# A minibinder on the sheet edge of an N-acetyltransferase

The starting design was a 63-residue minibinder, with a short sheet and a helix, set against a RimJ/RimL family protein N-acetyltransferase from Actinomycetes.

Target sequence: MPDLTAFDQPVGDLVPGWGPRQPTDPPADVAAMEAMVEATLSAPGMETMVLRPLGGTAAGLASFMRIDPGFGQVEVAGVLYARSLQRTRAATEAIHLLARHVFETLGYRRFEWKCDSLNEASRRAARRLGFTYEGRFRQHMVIKGRNRDTDWFSITDGEWPAVRAAHEQWLDPANFDEDGRQRSSLSEAVGGL

Starting binder: MSNVEIIPLSSSKHKADFIRSDDGILLVLSFSDSPEDRELADDIIKFARDADVNVRVLIYFRR

Predicted starting complex, target first:
């Protein structure tokens, strides 16, 4: 008998910036559950990774999407951090390691970050991490009757050595004092590129 | 030395998908029915409760 585990635990009020999209209703029975899972297993082109801080338990997720080995490009998406991981060196290092894998192991040419244009936090995160803004796809999607414009950001292989150096400079233990405060910001390191 | 470990779920043992909504996400996971995978699934459920967005988790343990 498949183990049907689902929990409905709202962790707060409605999160602004997601836009109105109705979730799929929970499956009505085991057969509907198995159909949803099989559709998920058959879906191509997504690789999900768990982020586990050193000395801790799993505290985040990120996924590679739109993986195209022919053009050497991939998107990072589905970035979800527990509050304990947010605003930590580990959170920044996670994206840095994904980018290193993309450029240095896979030899890809382009690493993408996309977000709803209304998601100011995601736009700030992309810029802080050294992604270059490329444009806004106006009226890109309709989600539950609401328009979504999508902002597109990228790092290219030609940019990666300088972006990597900025990440490494910021992550260096010497950039942090005894209280764990950064001496220089990552935005400053990236901005000097 | 890394402050974070990256654990891929893209093997034949694991699959994941995200369904976005206006009030959060639905995280659909398919794991093997092993103690190792059950421990990882439990960790994911716990941190989903500690996220800034509303996360609902649906986990299917395959035989």
């Amino acid at each position: 008998m498949p183990d049907l585990t689902a929990f409905d635990q709202p962790v707060g009020d409605l999160v602004p910036g997601w836009g109105p999209r109705q979730p799929t209703d929970p499956p009505a029975d085991v057969a509907a559950m198995e159909a949803m899972v099989e559709a998920t297993l058959s879906a191509p082109g997504m690789e999900t990774m768990v982020l586990r801080p050193l000395g801790g338990t799993a505290a985040g997720l990120a996924s590679f999407m739109r993986i195209d080995p022919g053009f050497g490009q991939v998107e990072v998406a589905g970035v979800l951090y527990a509050r304990s991981l947010q605003r930590t060196r580990a959170a920044t290092e996670a994206i840095h390691l994904l980018a290193r894998h993309v450029f240095e192991t896979l030899g890809y040419r382009r690493f993408e970050w996309k977000c709803d244009s209304l998601n100011e936090a995601s736009r700030r995160a992309a810029r802080r991490l050294g992604f270059t803004y490329e444009g806004r796809f106006r009226q890109h999607m309709v989600i539950k009757g609401r328009n979504r414009d999508t902002d597109w950001f990228s790092i290219t292989d030609g940019e990666w050595p300088a972006v990597r150096a900025a990440h490494e400079q910021w992550l260096d233990p010497a950039n942090f004092d005894e209280d764990g405060r950064q001496r220089s910001s990552l935005s400053e390191a990236v901005g000097g590129l | 030395m890394s402050n974070v470990e990256i654990i891929p779920l893209s093997s034949s043992k694991h699959k994941a998908d995200f369904i976005r909504s206006d009030d959060g996400i639905l995280l659909v996971l398919s794991f093997s029915d092993s103690p190792e995978d059950r421990e990882l699934a439990d960790d994911i459920i716990k941190f989903a409760r500690d996220a800034d967005v509303n996360v609902r988790v649906l986990i299917y343990f395959r035989r």

The binder's first strand paired with the target strand around Val50 and Arg52, while its Val4 and Ile6 reached toward a neighbouring target helix. On the binder's own helix, Phe47 covered target Ala58 to Leu61, and Asp50 and the nearby Asp52 formed salt bridges with target Arg83. All structures and binding effects here were computed, not measured, and may be mistaken.

Every mutation was in the binder, and each mutant was made from the best design so far and compared with it.

## The paired strand and its surroundings

We began with Leu9Ile, Phe47Tyr, Arg49Met and Phe61His, and predicted binding fell sharply. Leu9 had hydrogen-bonded to the backbone of target Thr48, and Phe47 had covered a largely nonpolar patch. The mutant could not be placed reliably on the target, so we could not tell which mutation mattered.

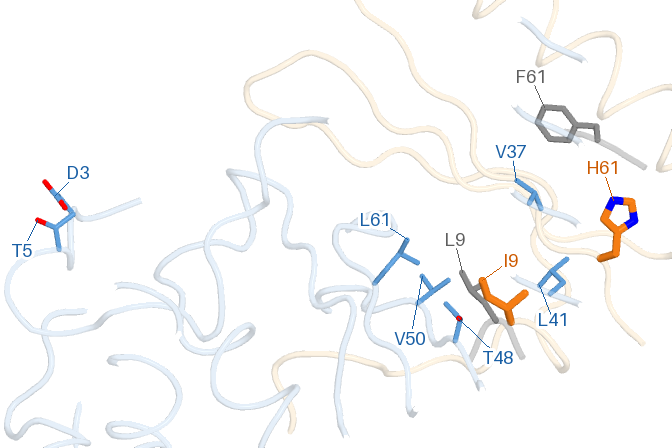
Leu9Ile and Phe61His near target Asp3, Thr48 and Val50, with old side chains gray, new ones orange and target residues blue. Throughout, dashed lines are the polar contacts of just the one model drawn; the description keeps to bonds found in a majority of the models.

Following Ser10Asn, modelled binding was essentially unaltered. The binder shifted, but asparagine rested against target Glu47 just as serine had. We kept the starting design.

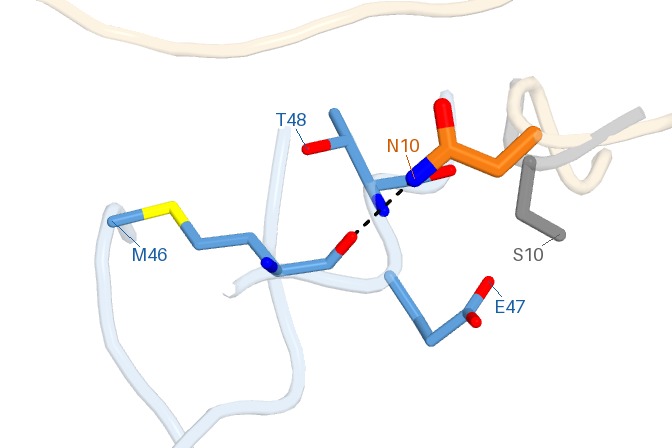
Ser10Asn beside target Met46, Glu47 and Thr48.

The predicted outcome of Pro8Ala, Arg38Ser and Leu58Asp was a loss of binding. Positions 8 and 38 had only grazed the target. Leu58 had packed against target Met33, and aspartate, a poor partner for a greasy side chain, did not. Binder Tyr60 also left target Glu34. Thinner packing here may have contributed.

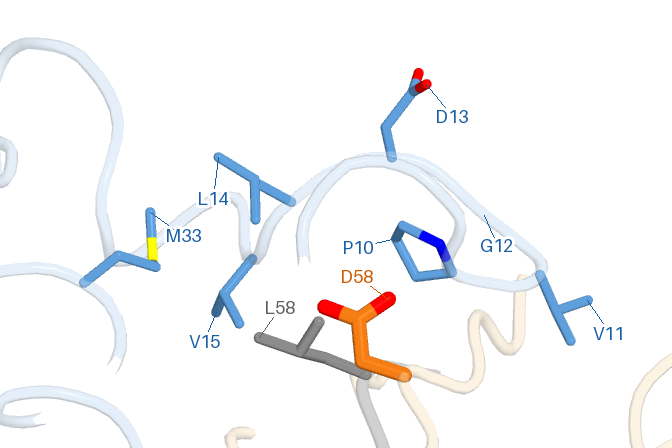
Leu58Asp with target Met33 and the stretch from Pro10 to Val15.

## The sheet face and the helix

Introducing Phe18Tyr, Leu27Val, Asp43Glu and Ala51Ile raised predicted binding. Tyr18 gave up target Leu61 but hydrogen-bonded to the backbone of target Gly78, while Val27 stayed on Leu61. Glu43, one carbon longer than aspartate, reached target Arg52 for a salt bridge and the Ala58 backbone for a hydrogen bond. Ile51 brushed target Leu80 to Ala82. The new polar contacts plausibly helped, though none was tested alone. This became the best design so far.

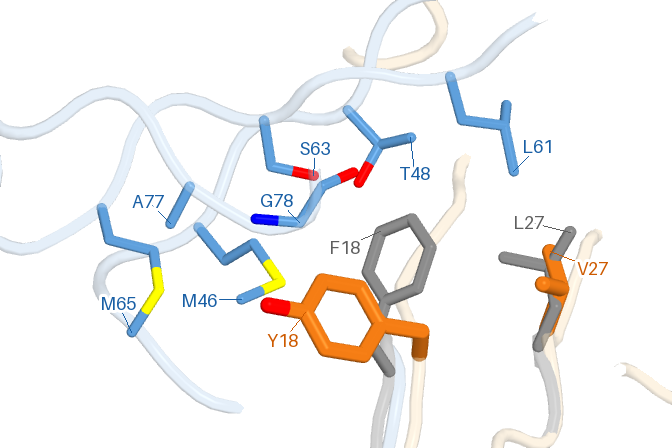
Phe18Tyr and Leu27Val among target Met46, Thr48, Leu61 and Gly78.

Ser10Leu and Val28Ile rendered the binder neither more nor less potent in the model. Leu10 still lay against target Glu47. As the binder shifted, Ile28 kept target Thr40 but traded Val37 and Leu41 for Met36, apparently an even exchange. We carried neither forward.

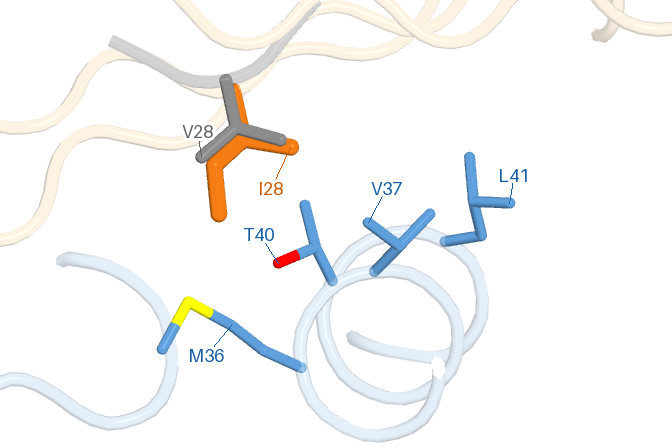
Val28Ile against target Met36, Val37, Thr40 and Leu41.

After Val4Trp, Arg56Pro, Tyr60Arg and Phe61Met, computed binding was much weaker. Yet Trp4 kept valine's partners and added target Tyr81, Leu85 and Leu97. Arg60 formed a salt bridge with target Glu38, and Pro56 and Met61 found contacts near the target's N-terminus. These gains did not explain the loss. The binder moved, perhaps because tryptophan was too bulky or proline disturbed its strand.

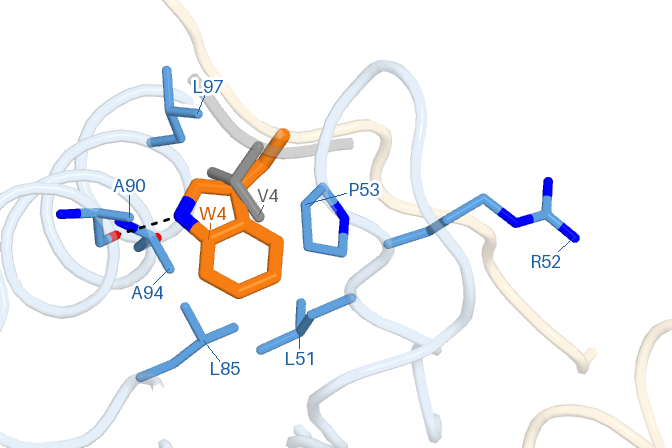
Val4Trp among target Leu51, Leu85, Ala90, Ala94 and Leu97.

## The loops and the patch around target Gly60

Following Ser10Asn and Ile59Val, predicted binding was enhanced, and we kept both. Asn10 stayed on target Glu47 and now hydrogen-bonded to the Thr48 backbone, at the end of the strand pairing. Position 59 made no lasting target contact either way. Since Ser10Asn alone had been neutral in the starting design, its new bond may have depended on Val59 or on the intervening mutations.

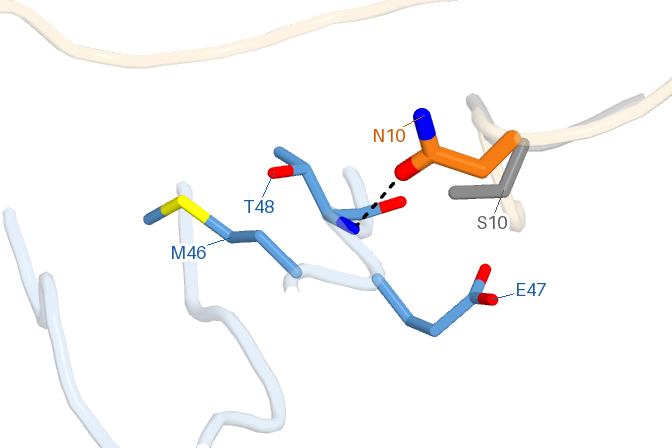
Ser10Asn with target Met46, Glu47 and Thr48.

The modelled result of Ser2Lys, Ala16Arg and Asp22Glu was a large loss. Lys2 remained peripheral, and Glu22 contacted target Lys144. Ala16 had sat against target Thr48, whereas arginine lay on Met46. The binder shifted, and its Ile6 lost target Leu51. A long, charged side chain may have fitted poorly where alanine had been.

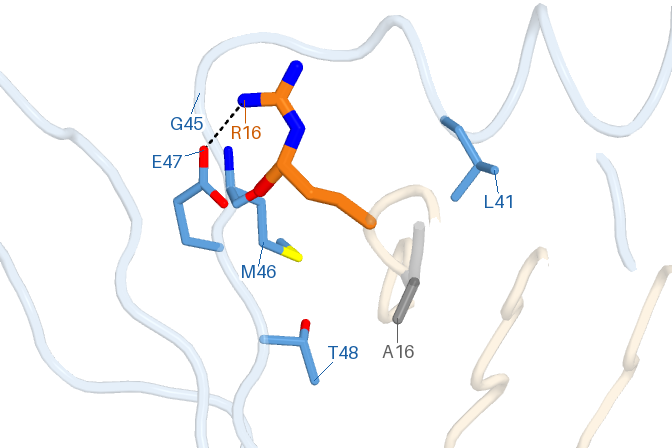
Ala16Arg near target Leu41, Met46 and Thr48.

Introducing Phe47Met alone raised predicted binding. Methionine still covered target Ala58, Ala59, Gly60 and Leu61, but let go of Ala82. Elsewhere, binder Leu58 regained target Met33, while Val27 and Glu43 lost some packing. The flexible, nonpolar chain probably suited this surface of mostly small residues better than a rigid ring. This mutant became the best design so far.

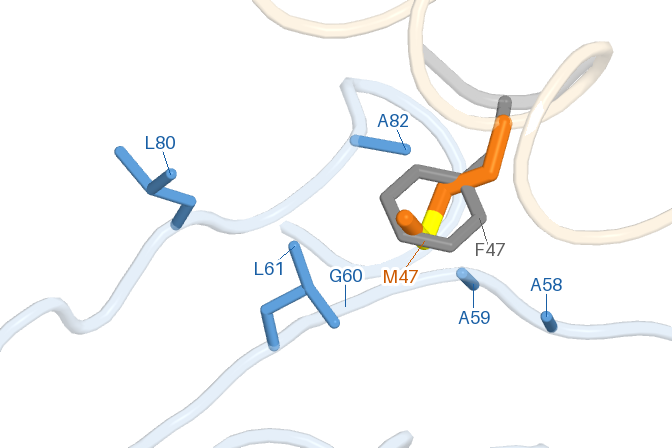
Phe47Met over target Ala58 to Leu61, with Leu80 and Ala82.

Ser21Thr, Asp22Glu and Ile51Val left the binder about equally potent by prediction. Thr21 merely grazed target Lys144, and position 22 lost its backbone hydrogen bond to that lysine. Val51 preserved the packing on target Leu80 and Ala82 and added a backbone hydrogen bond to Arg83. Gains and losses may have cancelled in the shifted complex, and we kept none of these mutations.

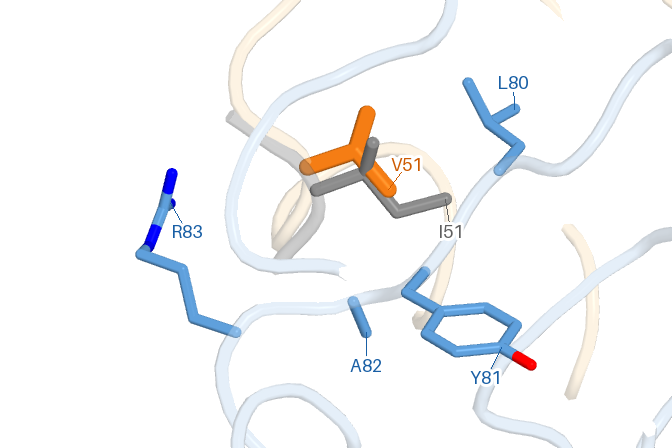
Ile51Val beside target Leu80, Tyr81, Ala82 and Arg83.

With Asp22Glu, Val53Leu and Arg56His, expected binding was reduced. The bond to target Lys144 went again, and position 53 still only skimmed target Leu80. Arg56 had hydrogen-bonded to the backbone of target Asp13, while histidine packed on Gln22. The binder shifted, and its Asp50 lost a bond to the target Ser84 backbone. Since the previous mutant had tolerated Glu22, that mutation alone was an unlikely cause.

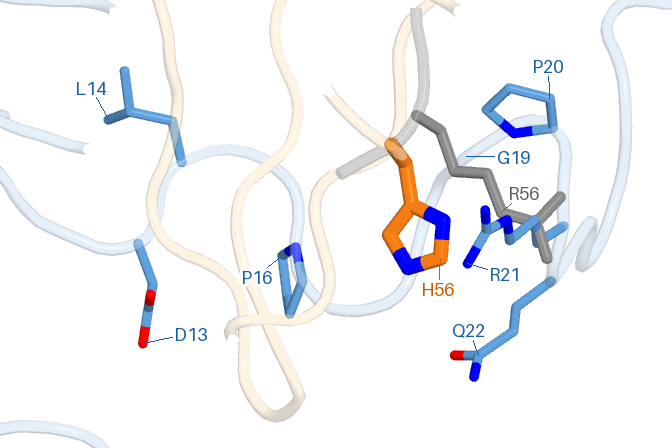
Arg56His near target Asp13, Pro20 and Gln22.

## The pocket by target Leu51 and the contacts with arginines

Following Val4Ile, Tyr18Leu and Ser21Thr, computed binding was enhanced. Ile4 released target Arg52 but reached Leu85, while staying against Leu51, Pro53, Ala90 and Ala94. One extra carbon may have filled this nonpolar pocket better. Leu18 kept target Met46 and Thr48 but lost tyrosine's other contacts, including the Gly78 bond, which was evidently dispensable. Thr21 hardly engaged the target. All three went into the best design so far.

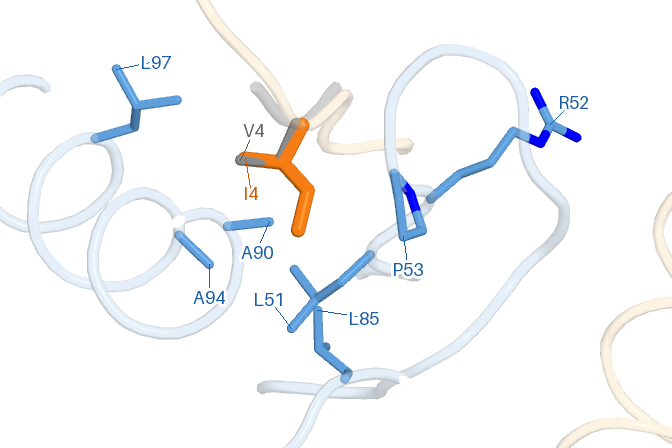
Val4Ile among target Leu51, Pro53, Leu85, Ala90 and Ala94.

The predicted outcome of Asp22Glu, Met47His and Asp52Val was a severe loss, with no dependable placement of the binder. Histidine put a polar ring where methionine had covered target Ala58 to Leu61. Valine could supply neither Asp52's salt bridge to target Arg83 nor its hydrogen bond to Gln86. Either might have been costly.

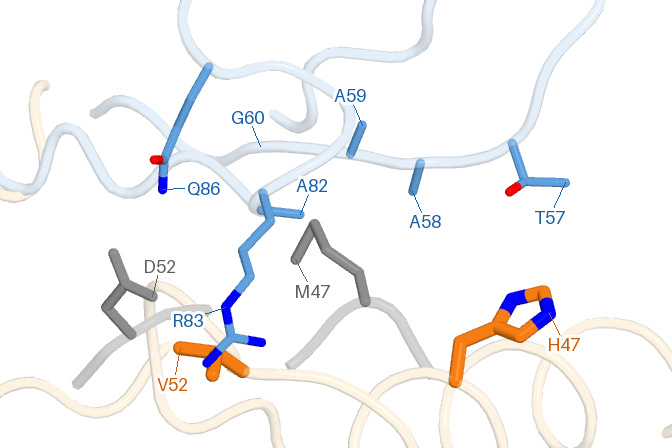
Met47His and Asp52Val laid onto the earlier design's pose, near target Ala58 to Gly60, Arg83 and Gln86.

Introducing Ser2Asp and Ile25Phe left modelled binding intact. Position 2 remained at the fringe, by target Glu93. Phe25 kept isoleucine's contact with target Leu80 and also reached Pro10. The ring seemed to have room but brought no clear benefit, so we retained neither mutation.

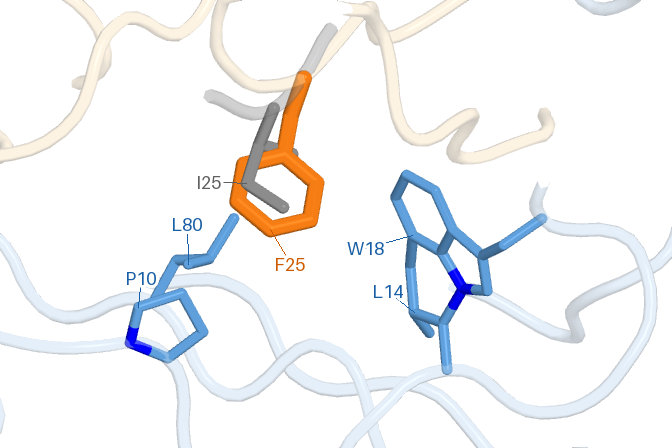
Ile25Phe with target Pro10, Leu14, Trp18 and Leu80.

Ile4Val, Leu40Ala and Glu43Gln rendered the binder far less potent in the prediction. Val4 no longer reached target Leu85, and Ala40 lost a glancing contact with target Arg52. Neutral Gln43 stayed on target Thr57 but lost both the Arg52 salt bridge and the Ala58 hydrogen bond. Because valine had served at position 4 in earlier designs, the missing charge was a plausible, though unisolated, cause.

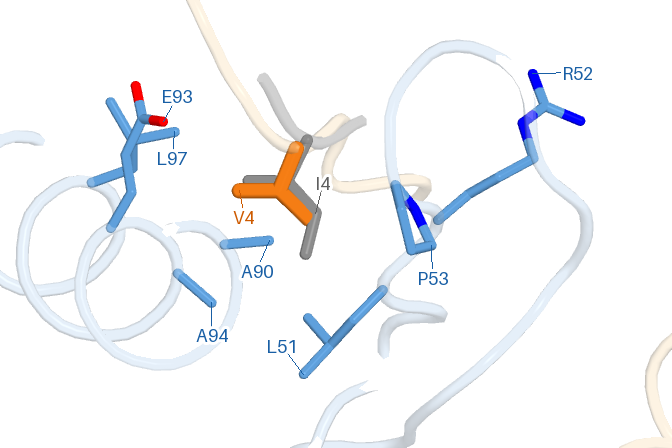
Ile4Val among target Leu51, Arg52, Ala90 and Ala94.

## The outer strand and the start of the helix

After Ser2Asn, Asp42Gly and Tyr60Asp, predicted binding was about unchanged. Position 2 stayed marginal, and position 42 stayed clear of the target. Asp60 lost tyrosine's packing and hydrogen bond with target Glu34, suggesting that this contact contributed little. The best design so far stood.

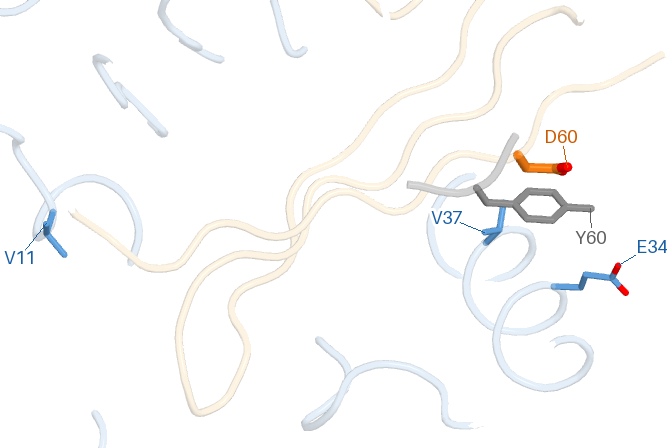
Tyr60Asp near target Val11, Glu34 and Val37.

Following Leu18Ser and Glu43Tyr, expected binding was greatly reduced, and the model found no convincing complex. Serine was probably too small and polar to replace leucine against target Met46 and Thr48, and tyrosine lacked the charge to pair with target Arg52. Their effects could not be separated.

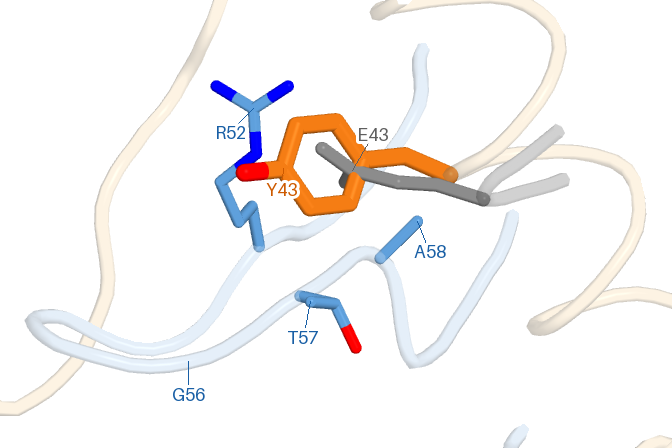
Glu43Tyr laid onto the earlier design's pose, near target Arg52, Thr57 and Ala58.

The computed result of Asp23Tyr, Arg56Phe, Leu58Met and Phe61Ala was a large loss. Tyr23 gained packing on target Pro27, and Met58 on target Glu34 and Val37. Phe56 brushed target Met33, and position 61 remained out of contact. But the binder moved, so that its Leu18 left target Thr48, and its Asp22 and Glu43 lost hydrogen bonds to target Lys144 and Ala58. Peripheral gains may have come at the expense of established contacts.

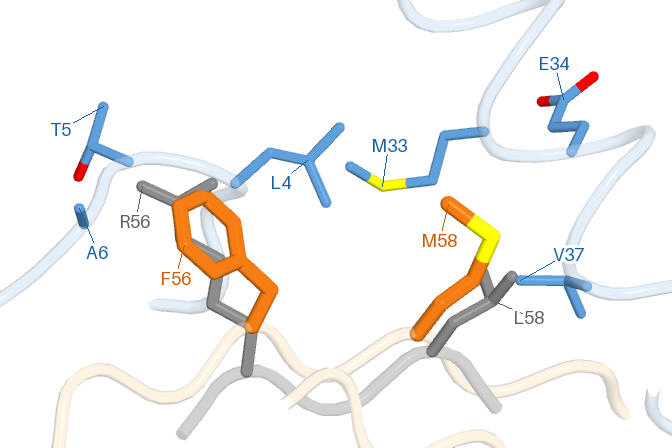
Leu58Met and Arg56Phe near target Met33, Glu34 and Val37, with the old binder laid onto the new pose.

## What the target wants from a binder

The best design overall carried Val4Ile, Ser10Asn, Phe18Leu, Ser21Thr, Leu27Val, Asp43Glu, Phe47Met, Ala51Ile and Ile59Val. Its interface was modelled with confidence, and its predicted binding was far better than at the start.

Final binder: MSNIEIIPLNSSKHKADLIRTDDGILVVLSFSDSPEDRELADEIIKMARDIDVNVRVLVYFRR

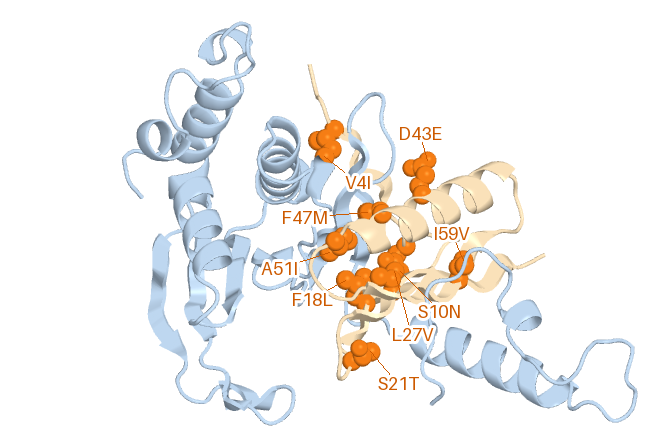
The whole final complex, with the target pale blue, the binder pale orange and side chains that differ from the start as orange spheres.

The predictions favored a binder strand paired with target Thr48 to Leu54, with medium-sized aliphatic side chains at binder positions 4 and 6 and an asparagine at 10 bonding to the target backbone. They favored nonpolar packing at binder positions 18, 28 and 51, and methionine at 47 over target Ala58 to Leu61, the only gain traced to a single mutation. They also favored acidic side chains facing the target's arginines, with Glu43 at Arg52, and Asp50 and Asp52 at Arg83. Binder positions 2, 25 and 60 looked more forgiving.

The predictions disfavored mutants that removed the charge at 43 or 52, put a polar ring at 47 or serine at 18, or added great bulk at 4 or 16, although each of these came with other mutations. Extra contacts were no guarantee of better predicted binding, particularly when the binder shifted and gave up existing ones.